User: How does the starting design sit on its target, a putative PIN family toxin from a Betaproteobacteria bacterium?

Target: MRVVVDTNVMVSSFFGGPPRAVIDCWRRGEFTLCVSRPLVDEYVEVLQRLGVRKDLVRELLELWAAGYHVVFADATRPLRVVPADSDDNMLFECAVALKAKTIVTGDRAVRRVQRYMDIDVVTPTEFLKIHAK

Starting antibody Fv: VH: EVKLVESGGGLVKPGGSLKLSCAASGFTFSKYSMSWIRQTPEKRLEWVATIYPYAGAIYYPDSVKGRFTISKDNARNTLYLQMSSLRSGDTALYYCTRQNDYDRKLDVWGQGTTVTVSS VL: DVLMTQTPLSLPVSLGDQASISCRSSQSLVDGDGDIYLEWYLQKPGQSPKLLIYKVSDRASGVPDRFSGSGSGTDFTLKISRVEAEDLGVYYCFQHDITTRTFGSGTKLEIK

In silico complex, binder last:
């Protein structure tokens, strides 16, 4: 199963809660993480700004560079799924490019879409009810 | 039984220093985020410091930033609060709390240790 | 910083009454993960605060169903459907995110 994870969820996973449980599923290989260059850049920028340990950020980047349960979009097409926020559209752009079936996010505007081109939009808590036991 | 026991409180003069300890038992101490919360004589609850051991991040409110330092000693299962440049407004009962990893609630509180800052 | 305004500051009741306590935040509490980390605590005399409600409306283990929490955005409410003697004490609302934590000023629930 291919999944795109919003930056706020990825970042929050380092601080516990349902986001941590979602990323633990990925670390166990229960889904394939879909990323694009803009998304990875945002992940790293926010993790560093919040002061997450440098060795954890490096480990994450090393896992992705090695292809550990990850697929990378070389190019994406611009979309206007969320007209008010171009940064939120990158989640859908990544998902379409890599044929992901799920986007995990807490963003209210993105969640109002609920479904786009067979892509389900769920919160971390909703994801865990469906996919983790 | 999960348990938190604070110690090290006492009477200090303004400008003085004090180090509080919180002994933890009954859980894997190194894995849990922890906080100090204080209760003033007026019964207000105020957040003082939080440490996230996994992320390696520490946060303070502006009222204590630069004067207080939170730390964890995993070998001794002990949380610390080093306080310096103490003011009369720091007089409070200081609680140690544990944050639940799953839902982020403060699920365990100690009994508190009293700090009195008085000339 | 997020300010938490709690009303009333004192709530005299008779046993068996319904009680309602309000908590308002200076800004929306919707976290980036989609949850609202808003909690209610009860502190009885001589005791540490004890968790009653978390994530706005979820009761902590062992908390009777006469306690209910509700709200969204900036406005939150704790209700007690039938006050019992064991419910007396000071109630605090509490918000938290990754970097900040703020308590309300407290509401003392006491007998008329």
């Amino acid at each position: 199963m291919r999944v795109v994870v919003d930056t706020n969820v990825m970042v929050s996973s380092f601080f516990g809660g349902p986001p941590r449980a979602v990323i633990d599923c990925w670390r166990r290989g229960e889904f394939t993480l879909c990323v694009s260059r803009p998304l990875v850049d945002e992940y790293v920028e926010v993790l560093q700004r919040l002061g997450v340990r440098k060795d954890l950020v490096r480990e994450l980047l090393e896992l992705w560079a090695a292809g550990y349960h990850v697929v990378f979009a070389d190019a994406t097409r611009p979309l206007r799924v969320v007209p008010a926020d171009s940064d939120d559209n990158m989640l859908f752009e990544c998902a379409v490019a890599l044929k992901a079936k799920t986007i995990v996010t807490g963003d209210r505007a993105v969640r109002r879409v609920q479904r786009y081109m067979d892509i389900d939009v769920v919160t971390p808590t909703e994801f865990l009810k469906i996919h983790a036991k | 039984e999960v348990k938190l026991v604070e110690s090290g409180g006492g009477l200090v003069k303004p400008g003085g220093s004090l180090k509080l300890s919180c002994a933890a038992s009954g859980f894997t101490f190194s894995k849990y985020s922890m906080s100090w919360i204080r209760q003033t004589p007026e019964k207000r609850l105020e957040w003082v410091a939080t440490i996230y051991p996994y992320a390696g991040a520490i946060y303070y409110p502006d009222s204590v930033k630069g004067r207080f330092t939170i730390s964890k000693d995993n070998a001794r299962n002990t949380l610390y609060l080093q306080m310096s440049s103490l003011r009369s407004g720091d007089t409070a009962l200081y609680y140690c709390t544990r944050q639940n990893d799953y839902d982020r609630k403060l699920d365990v509180w100690g009994q508190g240790t009293t700090v009195t800052v008085s000339s | 910083d997020v300010l938490m305004t709690q009303t009333p500051l004192s709530l005299p009741v008779s046993l068996g009454d319904q009680a309602s306590i309000s908590c308002r935040s200076s800004q929306s509490l919707v976290d980036g993960d989609g949850d609202i980390y808003l909690e209610w605590y009860l502190q009885k005399p001589g005791q540490s605060p004890k968790l009653l409600i978390y994530k706005v409306s979820d009761r902590a283990s062992g908390v009777p169903d006469r306690f209910s929490g509700s709200g969204s955005g900036t406005d939150f409410t704790l209700k007690i459907s039938r006050v019992e003697a064991e419910d007396l004490g000071v109630y605090y609302c509490f918000q938290h995110d990754i970097t900040t934590r703020t308590f309300g000023s407290g509401t003392k629930l006491e007998i008329k």

Expert: All structures and outcomes here are computed, not measured. Numbering is sequential along each chain; HC and LC mark the antibody's heavy and light chains, and unmarked residues are the target's.

In CDR-H2, HC Y52, HC A55, HC A57 and HC Y59 surround F15, while HC Y54 rests on F14 and L56. CDR-H3 hydrogen-bonds to the backbone of G16 and G17 and forms a salt bridge with R20. LC D33 meets P19, and LC I98 meets S12 and F15.

User: Round one is HC A57Y + LC D33F, replacing residues against F15 and P19. What happens?

Expert: It underperforms the start in silico by a wide margin. HC Y57 adds L50 and LC F33 spreads across N8, V9, S12 and P124, but backbone hydrogen bonds from HC A55 to R53 and HC Y59 to L50 disappear. The added bulk may disturb CDR-H2's seating.

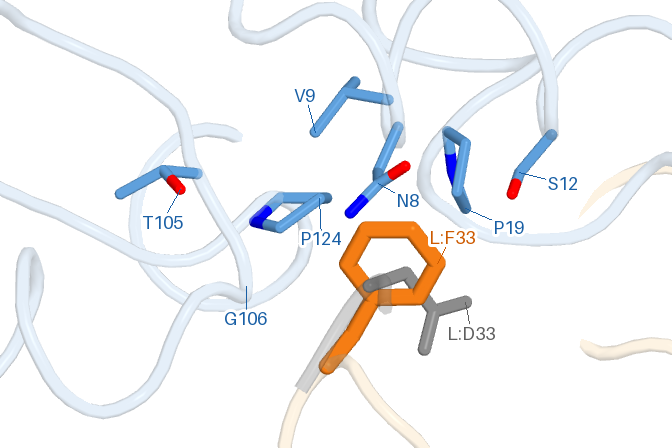
LC D33F near N8, S12 and P19, with the old side chain gray, the new one orange and target residues blue. Throughout, dashed lines are the polar contacts of just the one model drawn; the discussion ignores those that don't recur across predictions.

User: What about HC Y52L + HC D101P? The tyrosine touches F15; the aspartate bonds to G17 and R20.

Expert: This underperforms in silico, and the pose shifts. HC L52 touches F14 and F15, and HC P101 lies against G16. Proline has neither charge nor a backbone NH, which may explain the lost bonds.

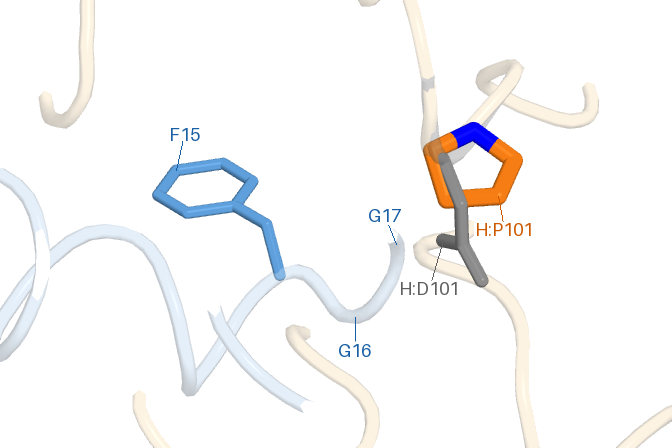
HC D101P near F15, G16 and G17, with the old binder laid onto the new pose.

User: And HC Y54K + LC D35V? The ring covers F14 and L56, while the aspartate grazes P18 and T125.

Expert: In silico it underperforms heavily, with no reliable placement. Lysine may suit that hydrophobic patch poorly, though the valine could contribute.

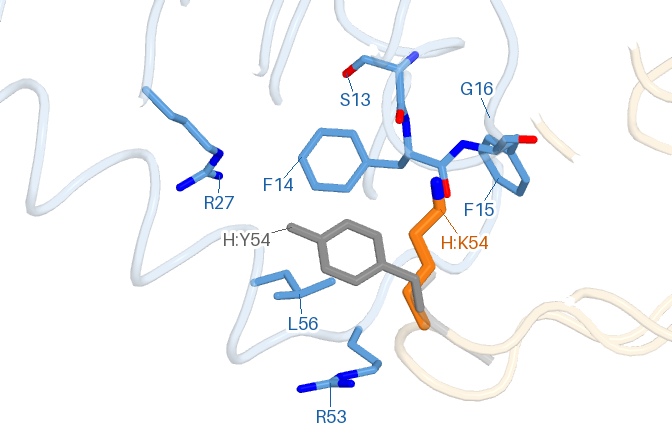
HC Y54K near F14, R53 and L56, laid onto the earlier design's pose.

User: HC P53K + LC D33L changes a faint R53 contact and the P19 contact. How does it fare?

Expert: The pair badly underperforms in silico and cannot be positioned with confidence. Lysine near R53 might be repelled, or LC 33 may prefer its aspartate.

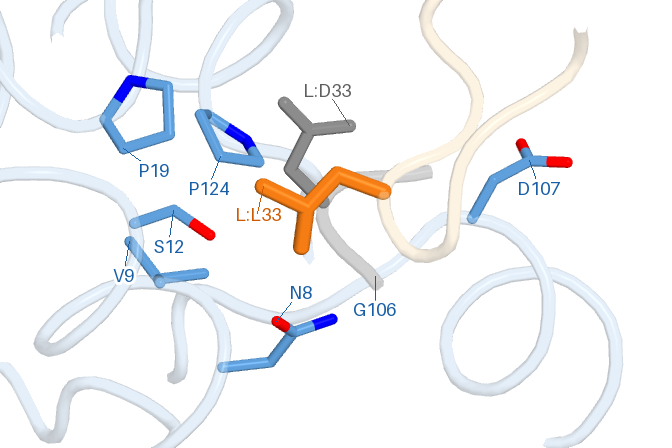
LC D33L near N8, S12 and P19.

User: Suppose the residues on F14/L56 and P19 change more gently, with HC Y54F + LC D33Q?

Expert: That underperforms in silico. HC F54 keeps F14 but trades L56 for R20. LC Q33 keeps P19 and hydrogen-bonds to S12 and the N8 backbone, so extra bonds alone don't ensure improvement.

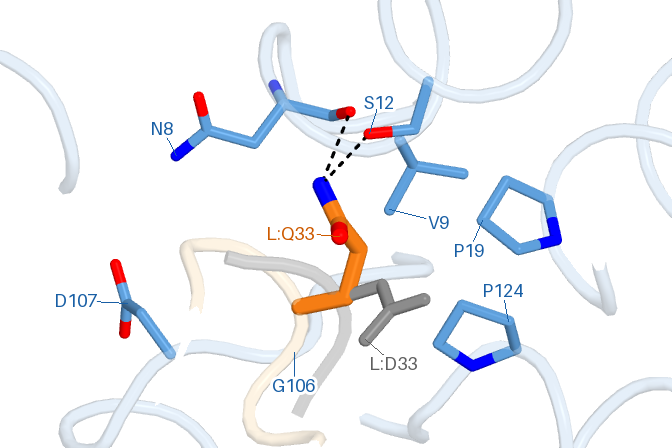
LC D33Q near N8, S12 and P19.

User: What if HC Y52R + HC Y54S replaces the rings on F15 and F14/L56?

Expert: It underperforms severely in silico, and no dependable pose emerges. Polar replacements probably cover those hydrophobic residues poorly.

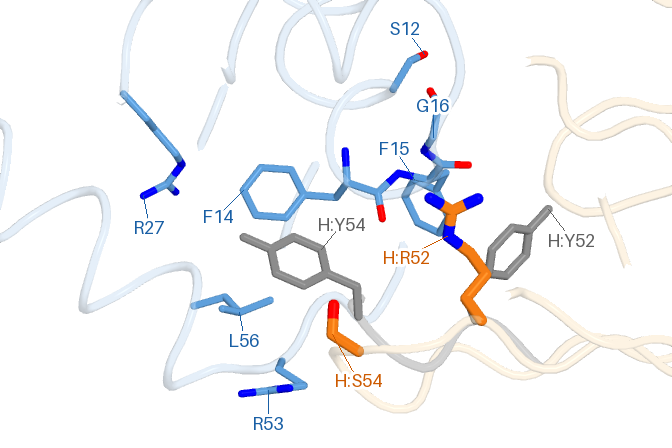
HC Y54S + HC Y52R near F14, F15 and L56, laid onto the earlier design's pose.

User: How about HC Y52S + LC D33N, at the F15 and P19 contacts?

Expert: The start far outperforms it in silico, and its placement is uncertain. Serine is probably too small to cover F15, although the lost LC charge may also matter.

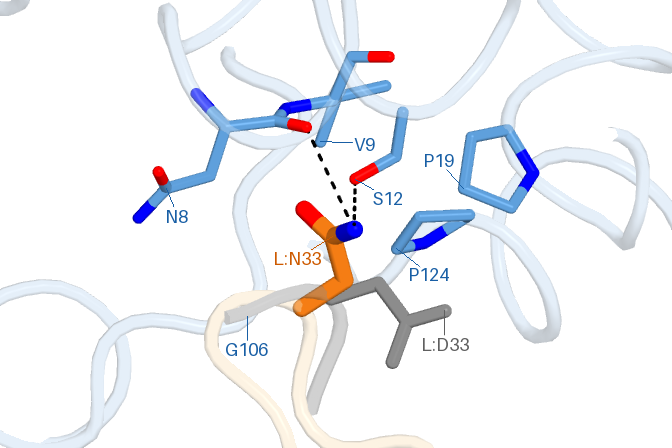
LC D33N near N8, S12 and P19.

User: HC Y52R + HC Y59N swaps two tyrosines on F15, the second also bonded to the L50 backbone. The result?

Expert: It underperforms sharply in silico, without a trustworthy pose. Stripping two aromatic neighbours from F15 is a plausible cause.

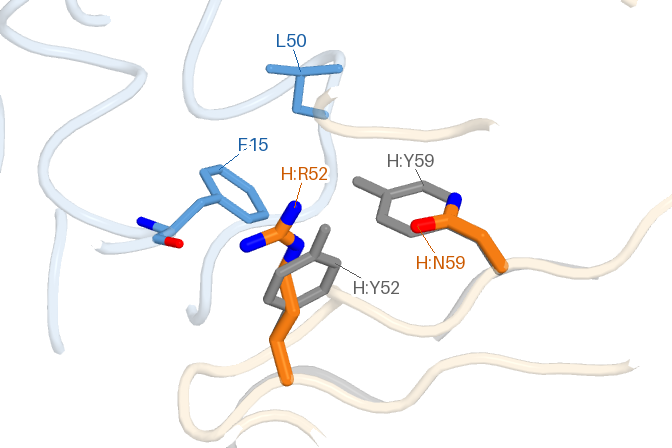
HC Y52R + HC Y59N near F15 and L50, laid onto the earlier design's pose.

User: And HC Y59S + HC Y102G? The first tyrosine meets F15 and L50; the second only brushes G17 and P18.

Expert: This greatly underperforms in silico, leaving the binding mode unresolved. Serine likely cannot reach L50, and glycine may loosen CDR-H3.

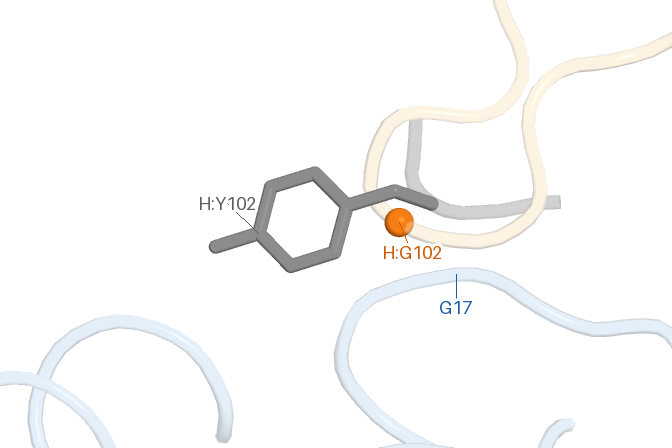
HC Y102G near G17.

User: What of HC P53I + LC D31E, where the originals just skim R53 and S12?

Expert: It outperforms the start in silico and becomes the running best. Neither new residue holds a steady contact, but HC A55 and HC Q99 gain hydrogen bonds to the backbones of F14 and F15. HC Y54 trades L56 for R20, and HC R104 loses its G16 bond. The benefit may come from loop adjustment.

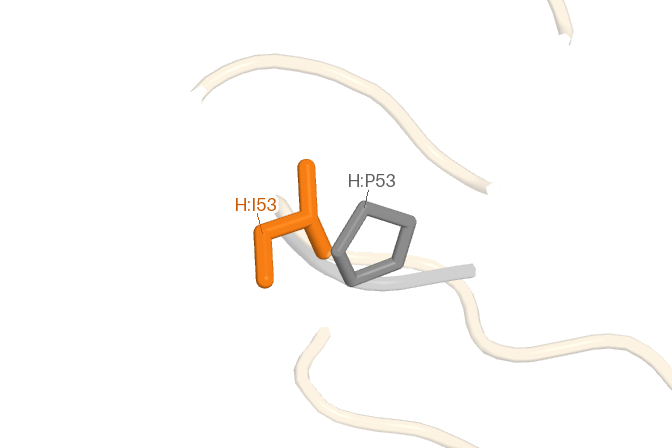
HC P53I, with no target residue close enough to draw.

User: From there, HC R104T + LC Y37H alters residues lying on G16 and G17/P18. Any difference?

Expert: It ties in silico, roughly, so the running best stays. HC T104 barely reaches G16 and G17, and LC H37 has no stable contact. HC Y54 regains L56, perhaps offsetting those losses.

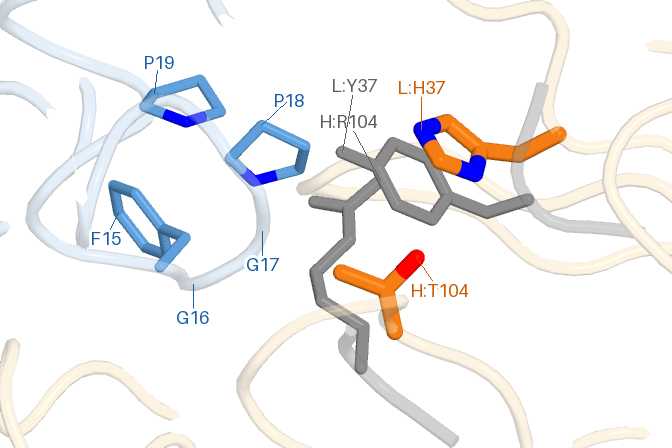
HC R104T + LC Y37H near G16, G17 and P18.

User: And LC G34S + LC Y37W? The glycine grazes G106; the tyrosine covers G17 and P18.

Expert: The running best outperforms it in silico. LC S34 reaches T123 and LC W37 keeps only P18. HC R104 gains bonds to the target backbone, but those recently gained by HC A55 and HC Q99 vanish, suggesting that the larger residues nudge the fit.

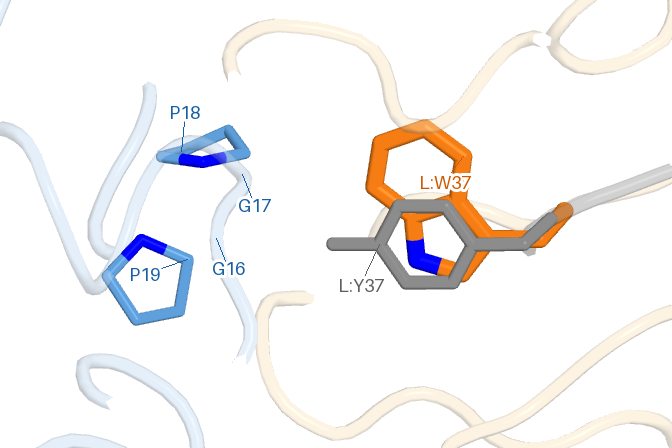
LC Y37W near G17, P18 and P19.

User: How does HC R104L + LC V30P do? The arginine rests on G16; the valine has no steady contact.

Expert: In silico it outperforms the running best and replaces it. HC L104 covers G16 and G17, whose exposed backbone may suit a nonpolar neighbour. LC P30 stays off the target but might shape CDR-L1, where LC E31 now forms a salt bridge with R108. HC Y54 returns to L56.

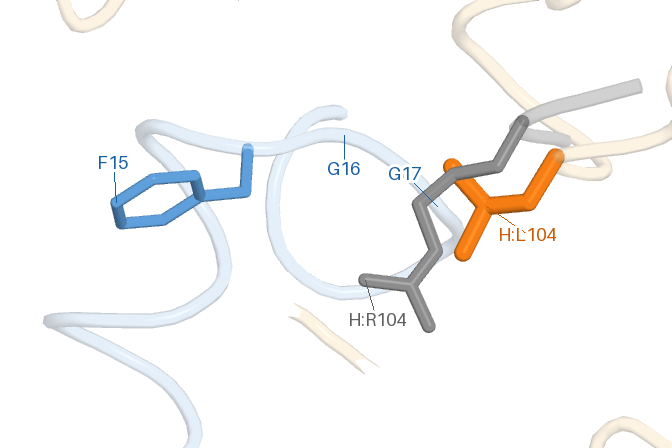
HC R104L near F15, G16 and G17.

User: What about HC Y52Q + HC Y102R? The first touches F15; the second now touches R20 and A21 and hydrogen-bonds to D24.

Expert: This pair underperforms in silico. HC Q52 still meets F15, but HC R102 only skims G17 and P18, possibly repelled by R20.

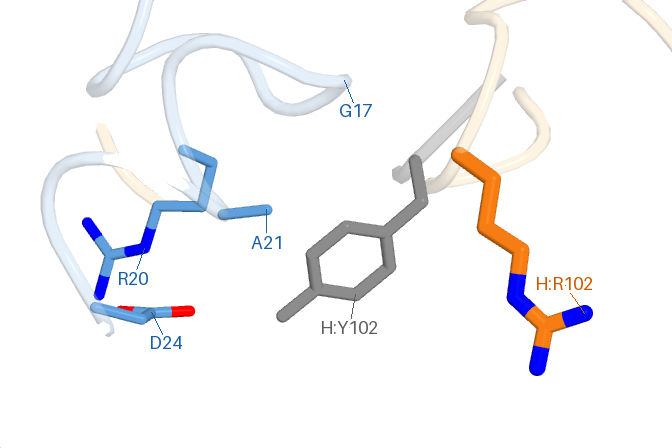
HC Y102R near G17, R20, A21 and D24.

User: And HC Y52F + HC A57M, both at F15?

Expert: It underperforms the running best in silico. Both retain F15 and methionine adds G51 and V52, but HC A55 loses its packing on F14 and F15. Crowding is a possible cause.

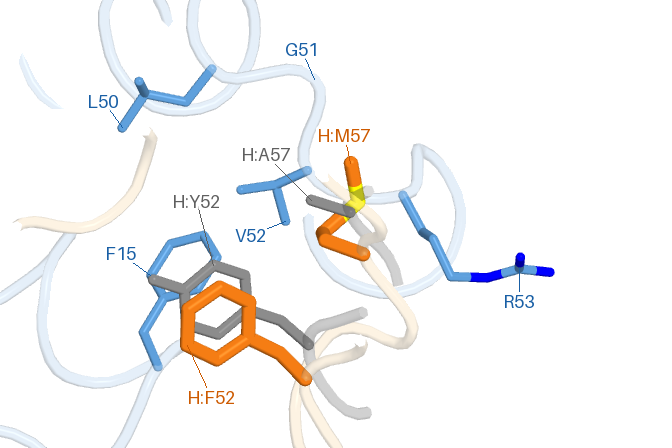
HC A57M + HC Y52F near F15, G51 and V52.

User: HC S33A + LC L38F changes two residues with no steady target contact. Does it matter?

Expert: Yes, it outperforms in silico and is the new running best. Both remain off the target. The HC K31 backbone gains a hydrogen bond to R20, while HC D101 loses its salt bridge there. These contacts don't clearly explain the gain.

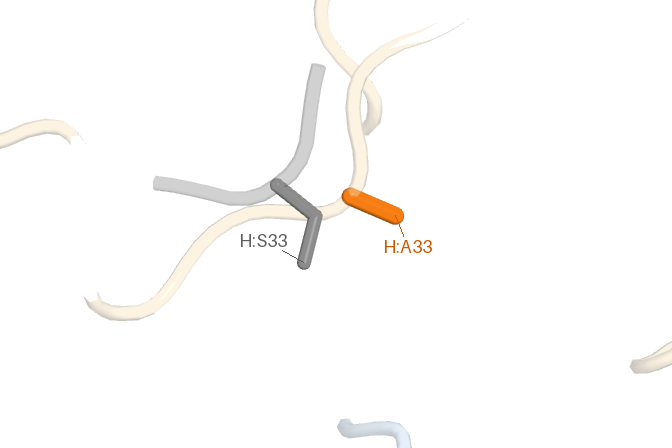
HC S33A, with no target residue close enough to draw.

User: What does HC A57M + LC D33Y do to the contacts with F15 and P19?

Expert: It underperforms markedly in silico, with no credible pose. HC A57M kept a pose with a different partner, so suspicion leans toward the tyrosine.

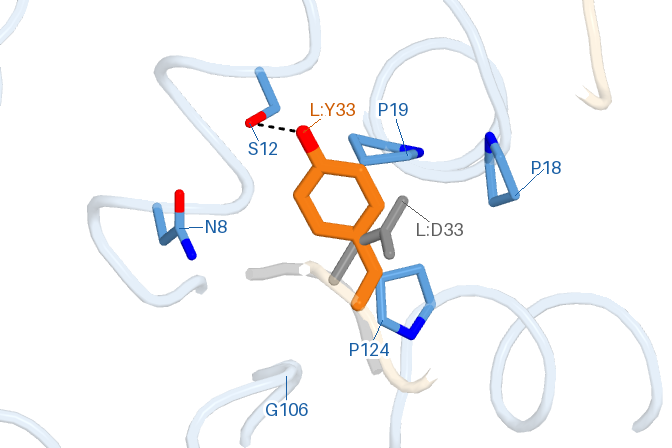
LC D33Y near N8, S12 and P19.

User: Which design comes out best, and what does this target want?

Expert: The best carries HC S33A + HC P53I + HC R104L + LC V30P + LC D31E + LC L38F. It far outperforms the start in silico, with a confidently predicted interface.

Final design: VH: EVKLVESGGGLVKPGGSLKLSCAASGFTFSKYAMSWIRQTPEKRLEWVATIYIYAGAIYYPDSVKGRFTISKDNARNTLYLQMSSLRSGDTALYYCTRQNDYDLKLDVWGQGTTVTVSS VL: DVLMTQTPLSLPVSLGDQASISCRSSQSLPEGDGDIYFEWYLQKPGQSPKLLIYKVSDRASGVPDRFSGSGSGTDFTLKISRVEAEDLGVYYCFQHDITTRTFGSGTKLEIK

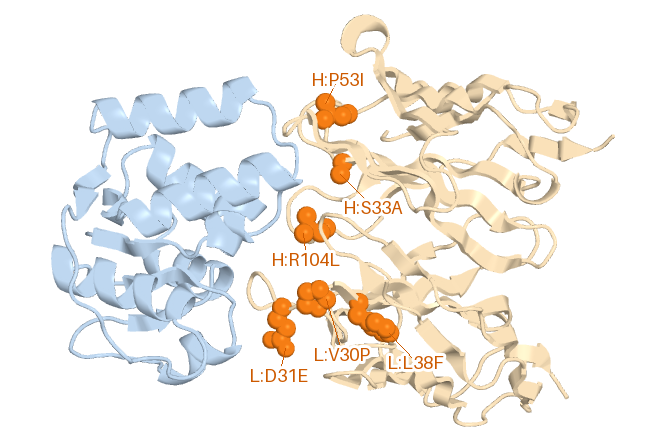
The final complex, with the target pale blue, the binder pale orange and mutated side chains as orange spheres.

Expert: Mutations came in pairs, so individual credit remains uncertain. The predictions favor covering F14, F15 and L56 with tyrosines at HC 52 and HC 54, small alanines at HC 55 and HC 57, and isoleucine at LC 98, with HC Y59 bonding to the L50 backbone.

Along G16 to P19, they favor HC D101's backbone bond, aromatic HC Y102, nonpolar HC L104 and small, acidic LC D33, while LC E31 pairs with R108 nearby. Gains come from peripheral or supporting positions. The predictions disfavor replacing the CDR-H2 tyrosines, even with phenylalanine, enlarging HC 57 or changing LC D33, however many contacts the replacement adds.